# Side-chain swaps in a minibinder against a bacteriophage protein

The site on this target, a bacteriophage protein from Pseudomonadota, posed a problem of shape. Its helices exposed mostly aliphatic and aromatic side chains, with few charges to orient a partner. A binder had to cover this greasy surface closely while keeping its own fold intact.

Target sequence, possibly a single domain of the protein: MSIEFEIADHRYRAEKLDAFKQLHVSRKIAPIVPKLLPMFIKFAGNADSLKDDLAGMAEAFEPLAQALAEMPDADCEYVFNACLGVVMRNQQGNWASIWSQSAKSLMFDDIDLGQMTQITVKVIWDSLGAFIRGILASPPGSQAAALNG

Starting design, an 82-residue minibinder with four helices: SNNLSEEEKRERRVDAFMEIVVPVMFAIYLYQKKETGSIEDYMKIFDEFLDKYEKELKEAGLDKEDLKKKFKEEVEEVRANQ

A model of the two together, with the target as the first chain:
């Protein structure tokens, strides 16, 4: 259930957010993301000029990164803390956490704000996509109350 | 010399829409509704969403019928794999 990706010649691995964190992250982003849907649509329309795949395209996630930057500070801190907390970076064959929960800071000083945001967006998309697929597979009338809680 | 055919470009745009836009759309819907729906419920909501953003879709080169067909296929596939 983990994903792997590469940013700036570093390999990253991310687990899916647990259900409690998926709920709270979704609640914090849901109010601000609808304003950016036209930008998401515009970016999807540019996919024919992209080189490899949608998962590696930083521009595909730019609208969500902008929304994260516009959030209230406490909500943004929660989202980064939850998402970065499930991420590890390969360091010469060993996987090391990139985020200190207690210090609320990056463990590596070569990860800039842009890279930190890209990592966070990939975690959100991976967790949200899996969650949505589970919802779409559910019989009608199943409770989604966890999403509203 | 690395030009994609027009059909390949269309398919990439549709795939991008499904990966980028649809998860956000359904997160918002389910956040508001509290329960899952039928395939018919989801197709209605998807259709209404596409109508709401018709201008943006046209500007992005995204055809409403292509999107509806692809979305229905994906929902049916997910349900068939339960």
């Amino acid at each position: 259930m983990s994903i792997e990706f590469e940013i700036a010649d570093h390999r990253y691995r991310a687990e899916k957010l647990d259900a409690f964190k998926q709920l709270h992250v979704s609640r914090k982003i849901a109010p601000i993301v609808p304003k950016l849907l036209p930008m998401f649509i515009k970016f999807a329309g540019n996919a024919d000029s992209l080189k490899d795949d949608l998962a590696g395209m930083a521009e595909a996630f730019e609208p969500l990164a902008q929304a994260l930057a516009e959030m209230p500070d406490a909500d943004c801190e929660y989202v980064f803390n939850a998402c970065l907390g499930v991420v590890m970076r390969n360091q010469q064959g060993n996987w090391a956490s990139i985020w200190s929960q207690s210090a609320k800071s990056l463990m590596f000083d070569d990860i800039d704000l842009g890279q930190m945001t890209q990592i966070t967006v990939k975690v959100i998309w991976d967790s949200l996509g899996a969650f949505i697929r589970g919802i779409l597979a559910s019989p009608p009338g199943s409770q989604a109350a966890a999403l509203n809680g | 010399s690395n030009n994609l055919s027009e059909e390949e470009k269309r398919e990439r745009r549709v795939d991008a829409f499904m990966e980028i836009v649809v998860p956000v759309m359904f997160a918002i819907y389910l956040y508001q509704k509290k329960e899952t729906g039928s395939i018919e419920d989801y197709m209605k909501i998807f259709d209404e969403f596409l109508d709401k953003y018709e201008k943006e879709l046209k500007e992005a080169g995204l055809d409403k019928e292509d999107l509806k067909k692809k979305f229905k296929e994906e929902v049916e596939e997910v349900r068939a794999n339960q």

All structures and binding effects described here were inferred by computation, and none was observed experimentally. Each step applied its swaps to the parent, meaning the best design up to that point.

## 1. A16L and I20F

A16L with I20F was predicted to be tolerated, with no clear gain, so the parent stayed. In binder helix 1, Leu16 kept alanine's contact with target Ala44 and reached Ala47 and Leu50, while position 20 traded target Phe40 for Phe43 and Trp125. Binder Lys9 and Arg13 lost their hold on target Asp48, including the Arg13 salt bridge, which may have offset the added packing.

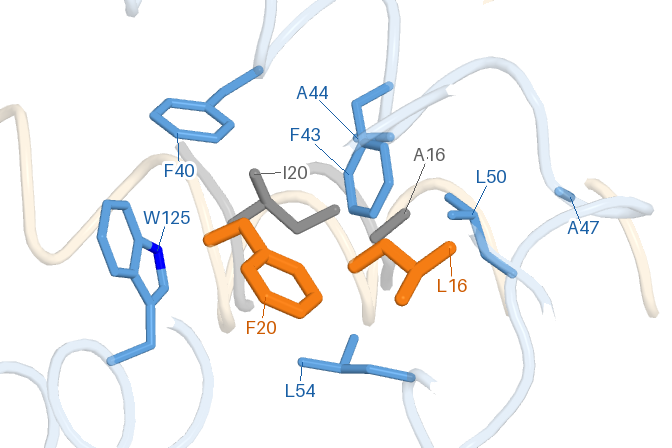
I20F and A16L near target Phe40, Phe43, Ala44 and Trp125, with old side chains gray, new ones orange and target residues blue. Dashes in these pictures mark polar contacts in a single prediction; a bond that most other predictions lack is treated as absent in the text.

## 2. I28M and L57D

The variant with I28M and L57D ranked far worse than the parent. Ile28 in binder helix 2 had rested on target Pro34, and Leu57 in helix 3 on target Ile41. No reliable complex emerged. A carboxylate beside an isoleucine would be costly to bury, although the methionine may also have contributed.

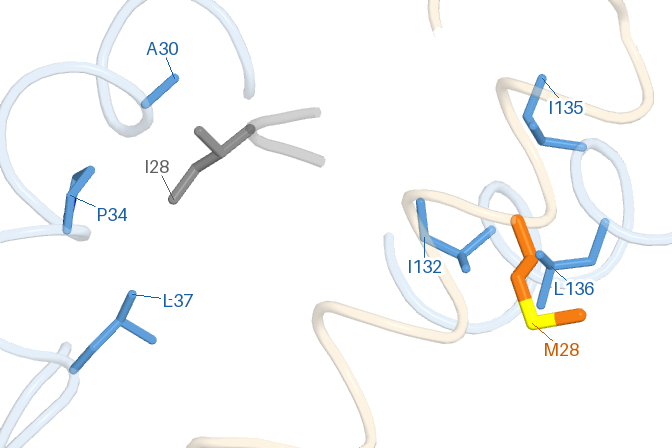
I28M overlaid on the parent's pose, near target Ala30, Pro34 and Leu37.

## 3. F49D and V78E

F49D and V78E together were expected to reduce affinity. Binder Phe49 had covered target Leu37, and Val78, in helix 4, had met target Ala137. The variant's placement was uncertain, but both swaps put acids where nonpolar groups had met, a plausible source of the loss.

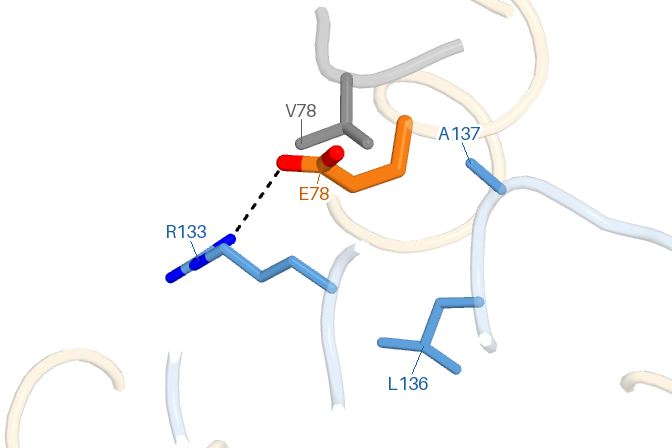
V78E beside target Arg133, Leu136 and Ala137.

## 4. R13G and E19I

With R13G and E19I, the design scored far below the parent. Binder Arg13 had lain against target Gly45 and paired with Asp48, while Glu19 had made a backbone hydrogen bond to target Trp125. New contacts could not be assigned. Glycine and β-branched isoleucine favor helices less than the residues they replaced, so helix 1 may have been weakened.

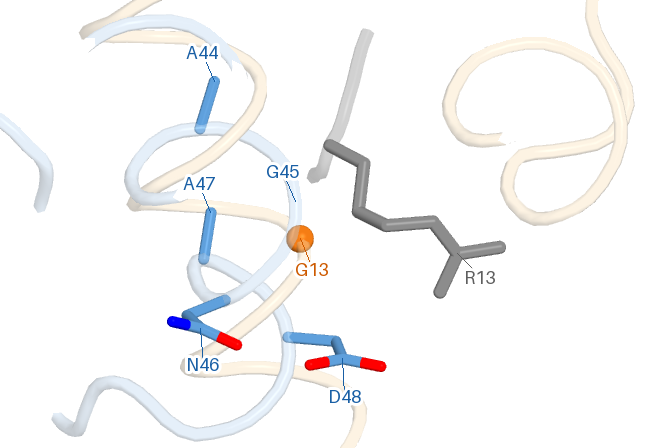
R13G superposed on the parent's pose, near target Gly45 and Asp48.

## 5. R12K and E19V

R12K plus E19V was predicted to be severely damaging. Binder Arg12 had touched target Asp48, and Glu19 had bonded to target Trp125 through the backbone; the variant gave no trustworthy arrangement. Because lysine preserved the charge, suspicion fell on another β-branched residue at position 19, though its effect was not isolated.

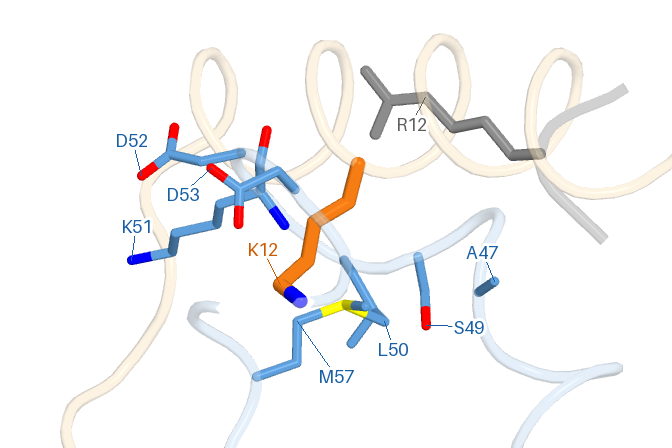
R12K overlaid on the parent's pose, near target Ala47, Leu50 and Asp52.

## 6. Y31D and G37M

Y31D and G37M scored about level with the parent and were not kept. Binder Tyr31 had leaned on target Arg27 and Ala30, whereas aspartate found no lasting partner. In the following binder loop, Met37 only grazed target Ser138 and Pro140, as glycine had. The tyrosine's contacts apparently contributed little in this parent.

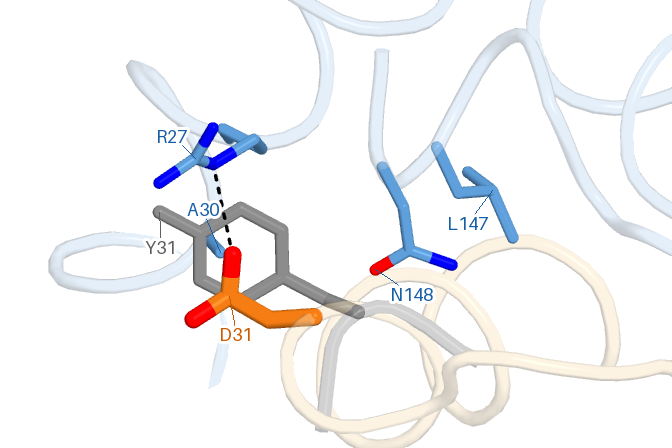
Y31D with target Arg27, Ala30, Leu147 and Asn148.

## 7. R12G and L30Q

The R12G and L30Q pair ranked worse than the parent. Glycine removed the binder side chain that had met target Asp48, and glutamine put an amide where binder Leu30 had met target Ile135. Without a dependable model of the complex, a looser helix 1 and poorer nonpolar packing were both possible explanations.

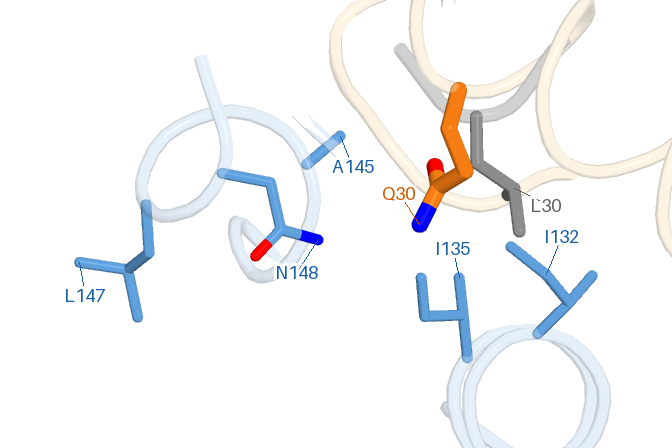
L30Q near target Ile132, Ile135 and Leu147.

## 8. L30Y and G37I

L30Y with G37I was expected to leave affinity about unchanged, and the parent was retained. Binder position 30 shifted from target Ile135 to Leu147, while Ile37 merely brushed target Pro140 and Gln143. Other contacts were redistributed, with target Ile132 meeting binder Pro23 and Ala27 instead of Phe26. Gains and losses appeared to cancel.

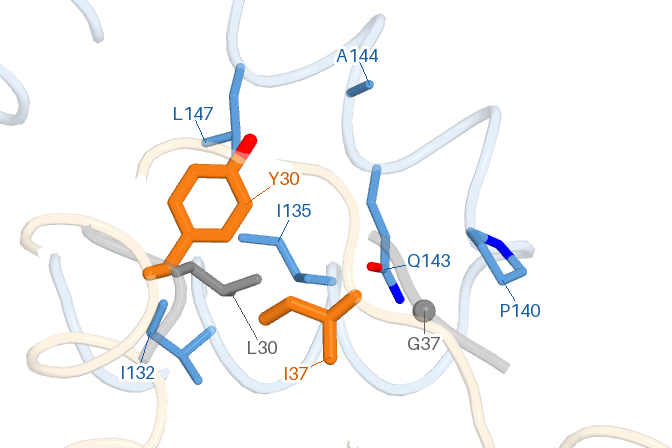
L30Y and G37I among target Ile135, Pro140, Gln143 and Leu147.

## 9. F17R and Y42R

Combining F17R and Y42R was expected to reduce affinity sharply. Binder Phe17 had only skimmed target Ile41 and Ala44, while Tyr42 in helix 3 had packed against target Leu136. The variant could not be placed reliably. Charged side chains probably suited these nonpolar surroundings poorly, and the lost rings may also have supported the binder's fold.

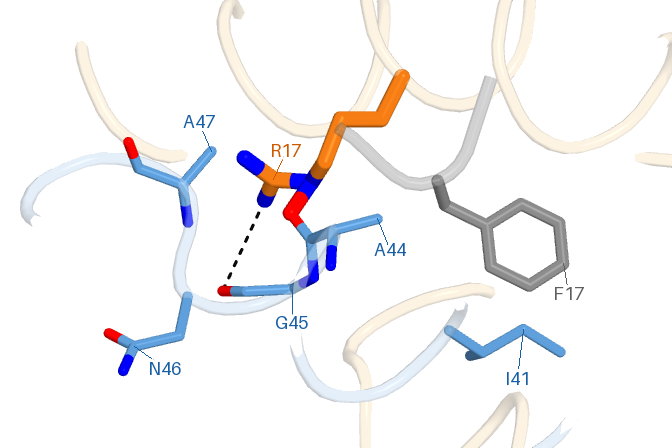
F17R beside target Ile41, Ala44 and Gly45.

## 10. E19I and A27Y

E19I and A27Y scored far below the parent. Binder Ala27 had sat against target Leu128, and Glu19 had made its backbone bond to target Trp125; the new contacts were unresolved. Tyrosine may have been too bulky, but every variant with a β-branched residue at position 19 had fared very poorly, so size at position 27 could not be singled out.

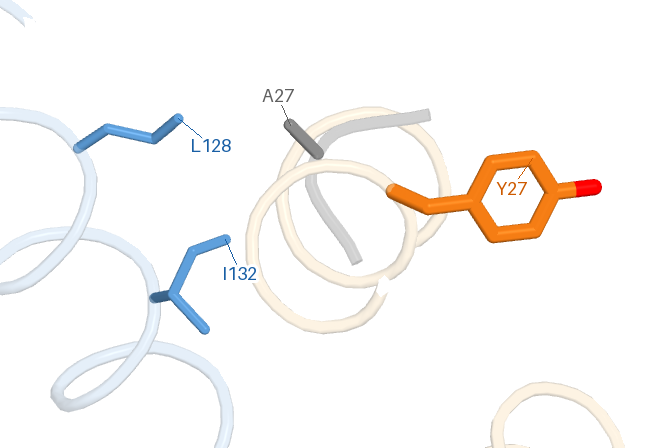
A27Y superposed on the parent's pose, with target Leu128 and Ile132.

## 11. R13K and A27L

R13K with A27L was predicted to be advantageous, and this variant became the parent. Where binder Ala27 had reached only target Leu128, leucine also met Ser26, Ile29 and Ala30, spanning two helical segments. Binder Lys13 stayed on target Gly45 but lacked the salt bridge to Asp48, and a few packing contacts lapsed elsewhere. Better filling of the space between the target helices was the likelier cause, although the swaps were not tested separately.

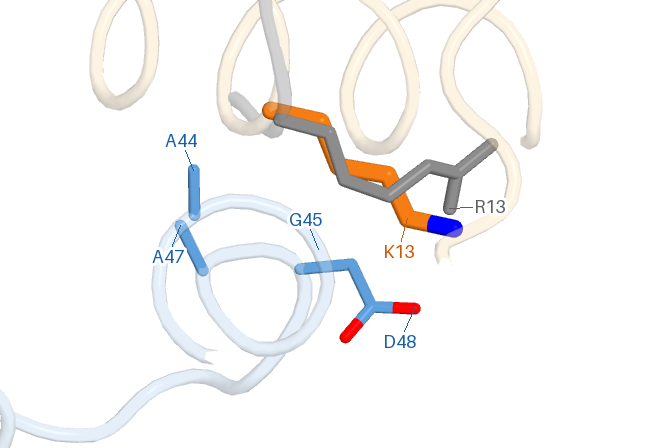
R13K near target Ala44, Gly45 and Asp48.

## 12. M25P and E56W

The design carrying M25P and E56W ranked better than the parent and replaced it. Binder Met25 had made no persistent contact, whereas proline settled against target Val33, Leu37 and Phe40. It sat at the start of helix 2, where a proline ring is readily accommodated. In binder helix 3, Trp56 met the same target residues as glutamate, Pro38 and Ile41, but offered them a broad ring in place of a charge. Either swap could have improved nonpolar burial.

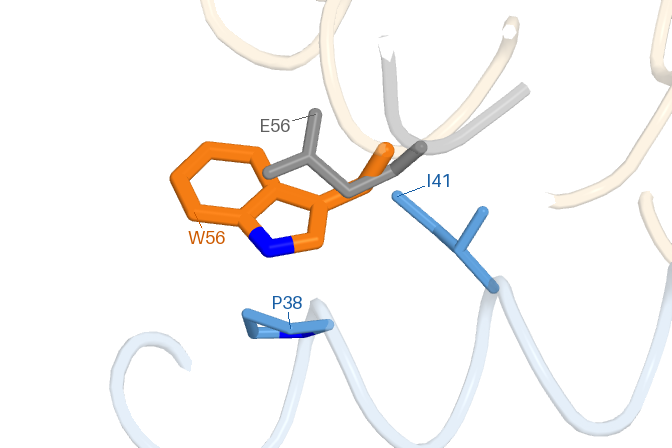
E56W with target Pro38 and Ile41.

## 13. F17Y and L57F

F17Y together with L57F was predicted to be strongly damaging. Binder Leu57 had contacted target Ile41 in this parent, with Phe17 at the fringe of the same residue and Ala44. No convincing complex was obtained, so contacts did not explain why such modest swaps cost so much. There may have been little room for a hydroxyl or another ring.

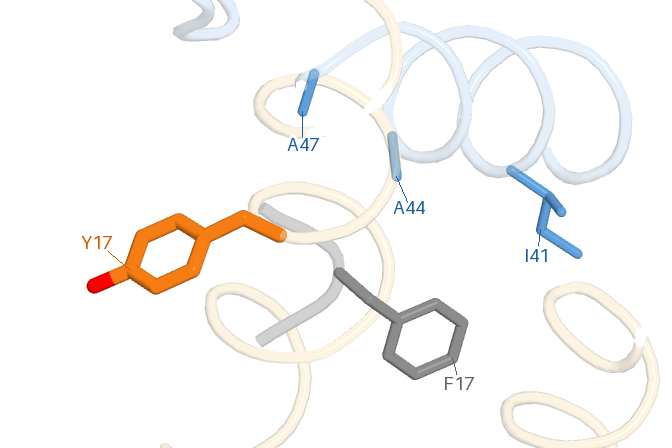
F17Y overlaid on the parent's pose, near target Ile41, Ala44 and Ala47.

## 14. I20P and A60M

I20P and A60M ranked far worse than the parent. Binder Ile20 had nestled among target Phe40, Phe43, Ala44 and Met57 and made a backbone hydrogen bond to Trp125, while binder Ala60 had adjoined target Ile41. The variant's binding mode was undetermined. Proline this late in helix 1 probably distorted the backbone, and methionine may have crowded a space suited to alanine.

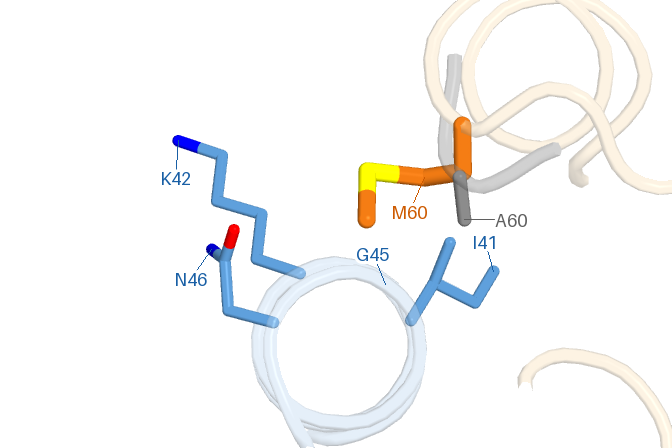
A60M beside target Ile41, Lys42 and Gly45.

## 15. K9F and R79K

Introducing K9F and R79K was expected to reduce affinity greatly. Binder Lys9 had touched target Asp48, and Arg79 had hydrogen-bonded to the backbone of target Leu136 and Ser138 while resting on Ala137. The new geometry remained uncertain. Lysine might not bridge backbone carbonyls as a guanidinium group can, and phenylalanine would be a poor partner for aspartate.

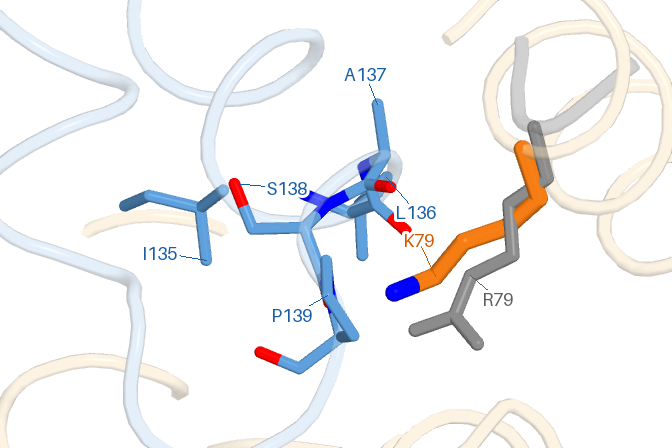
R79K superposed on the parent's pose, near target Leu136, Ala137 and Ser138.

## 16. Y31L and E35P

Y31L with E35P scored above the parent, and both swaps were carried forward. Binder Tyr31, which by then lay against target Leu23, gave way to a leucine on target Phe131, a good nonpolar match. Neither glutamate nor proline at binder loop position 35 held a stable contact. Any benefit from proline was presumably indirect, perhaps through a stiffer loop, and the two contributions could not be separated.

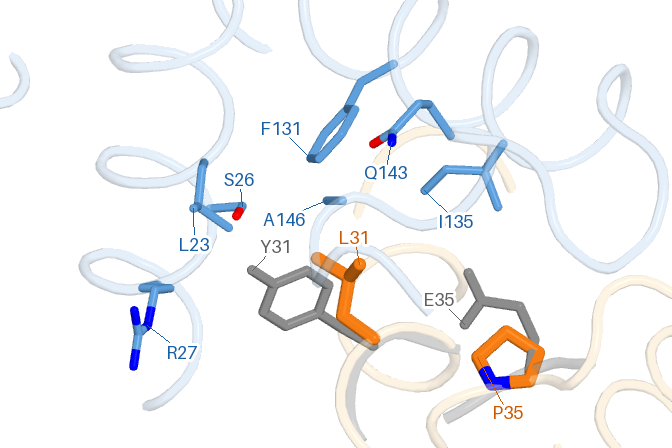
Y31L and E35P with target Leu23, Phe131 and Gln143.

## 17. L27N and I28V

The swaps L27N and I28V were predicted to be highly damaging. In the parent, binder Leu27 lay against target Leu128, Phe131 and Ile132; asparagine lost Leu128 and left an amide against the other two. Binder Ile28 had covered target Ile29, Ala30 and Val33, whereas the shorter valine met Ser26 and Ala30. Helix 2 thus appeared to lose nonpolar packing on both sides.

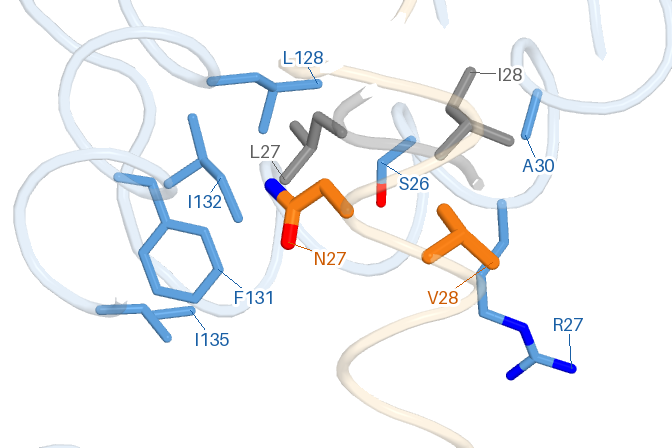
L27N and I28V among target Ser26, Ala30, Leu128, Phe131 and Ile132.

## 18. L27G and I28P

With L27G and I28P, the variant scored far below the parent. The packing of binder Leu27 and Ile28 dwindled to glancing contacts, from Gly27 to target Ile132 and from Pro28 to target Ser26 and Ala30. Binder Phe26 and Leu30 also left target Ile132, and gains at binder Glu19 and Leu31 did not compensate. Lost bulk and a disrupted helix 2 were both likely causes.

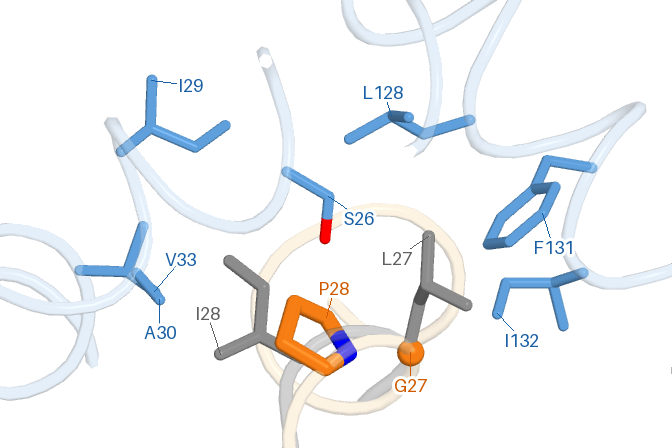
I28P and L27G near target Ile29, Ala30, Val33, Leu128 and Ile132.

## The resulting design and the target's preferences

The best design came from step 16 and carried R13K, M25P, A27L, Y31L, E35P and E56W. It ranked far better than the start, and its interface was predicted with confidence.

Final sequence: SNNLSEEEKRERKVDAFMEIVVPVPFLIYLLQKKPTGSIEDYMKIFDEFLDKYEKWLKEAGLDKEDLKKKFKEEVEEVRANQ

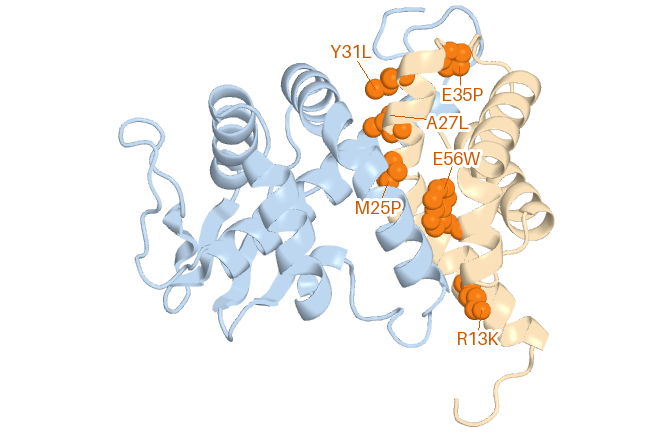
The whole final complex, with the target pale blue, the binder pale orange and side chains that differ from the start as orange spheres.

The predictions favored a continuous nonpolar face centered on binder helix 2. Pro25 fitted against target Val33, Leu37 and Phe40, and binder Ile28 covered target Ile29, Ala30 and Val33. Leucines at binder positions 27 and 31 together covered target Leu128, Phe131 and Ile132. Alongside, the favored design kept Ile20 on target Phe40 and Phe43, and aromatic rings at positions 49, 53 and 56 over target Leu37, Pro38 and Ile41. Its hydrogen bonds involved backbone atoms, with binder Tyr42 and Arg79 reaching the target's main chain around Leu136, whereas the salt bridge to target Asp48 appeared dispensable.

The predictions disfavored variants that put charges at nonpolar binder positions (17, 42, 49, 57 and 78), cut back the aliphatic pair at 27 and 28, or added bulk at 17, 57 and 60 near target Ile41. They also disfavored those with β-branched residues at 19, or with glycine or proline within helices 1 and 2, apart from proline at the start of helix 2. Because every swap came in a pair, these single-position preferences remained inferences.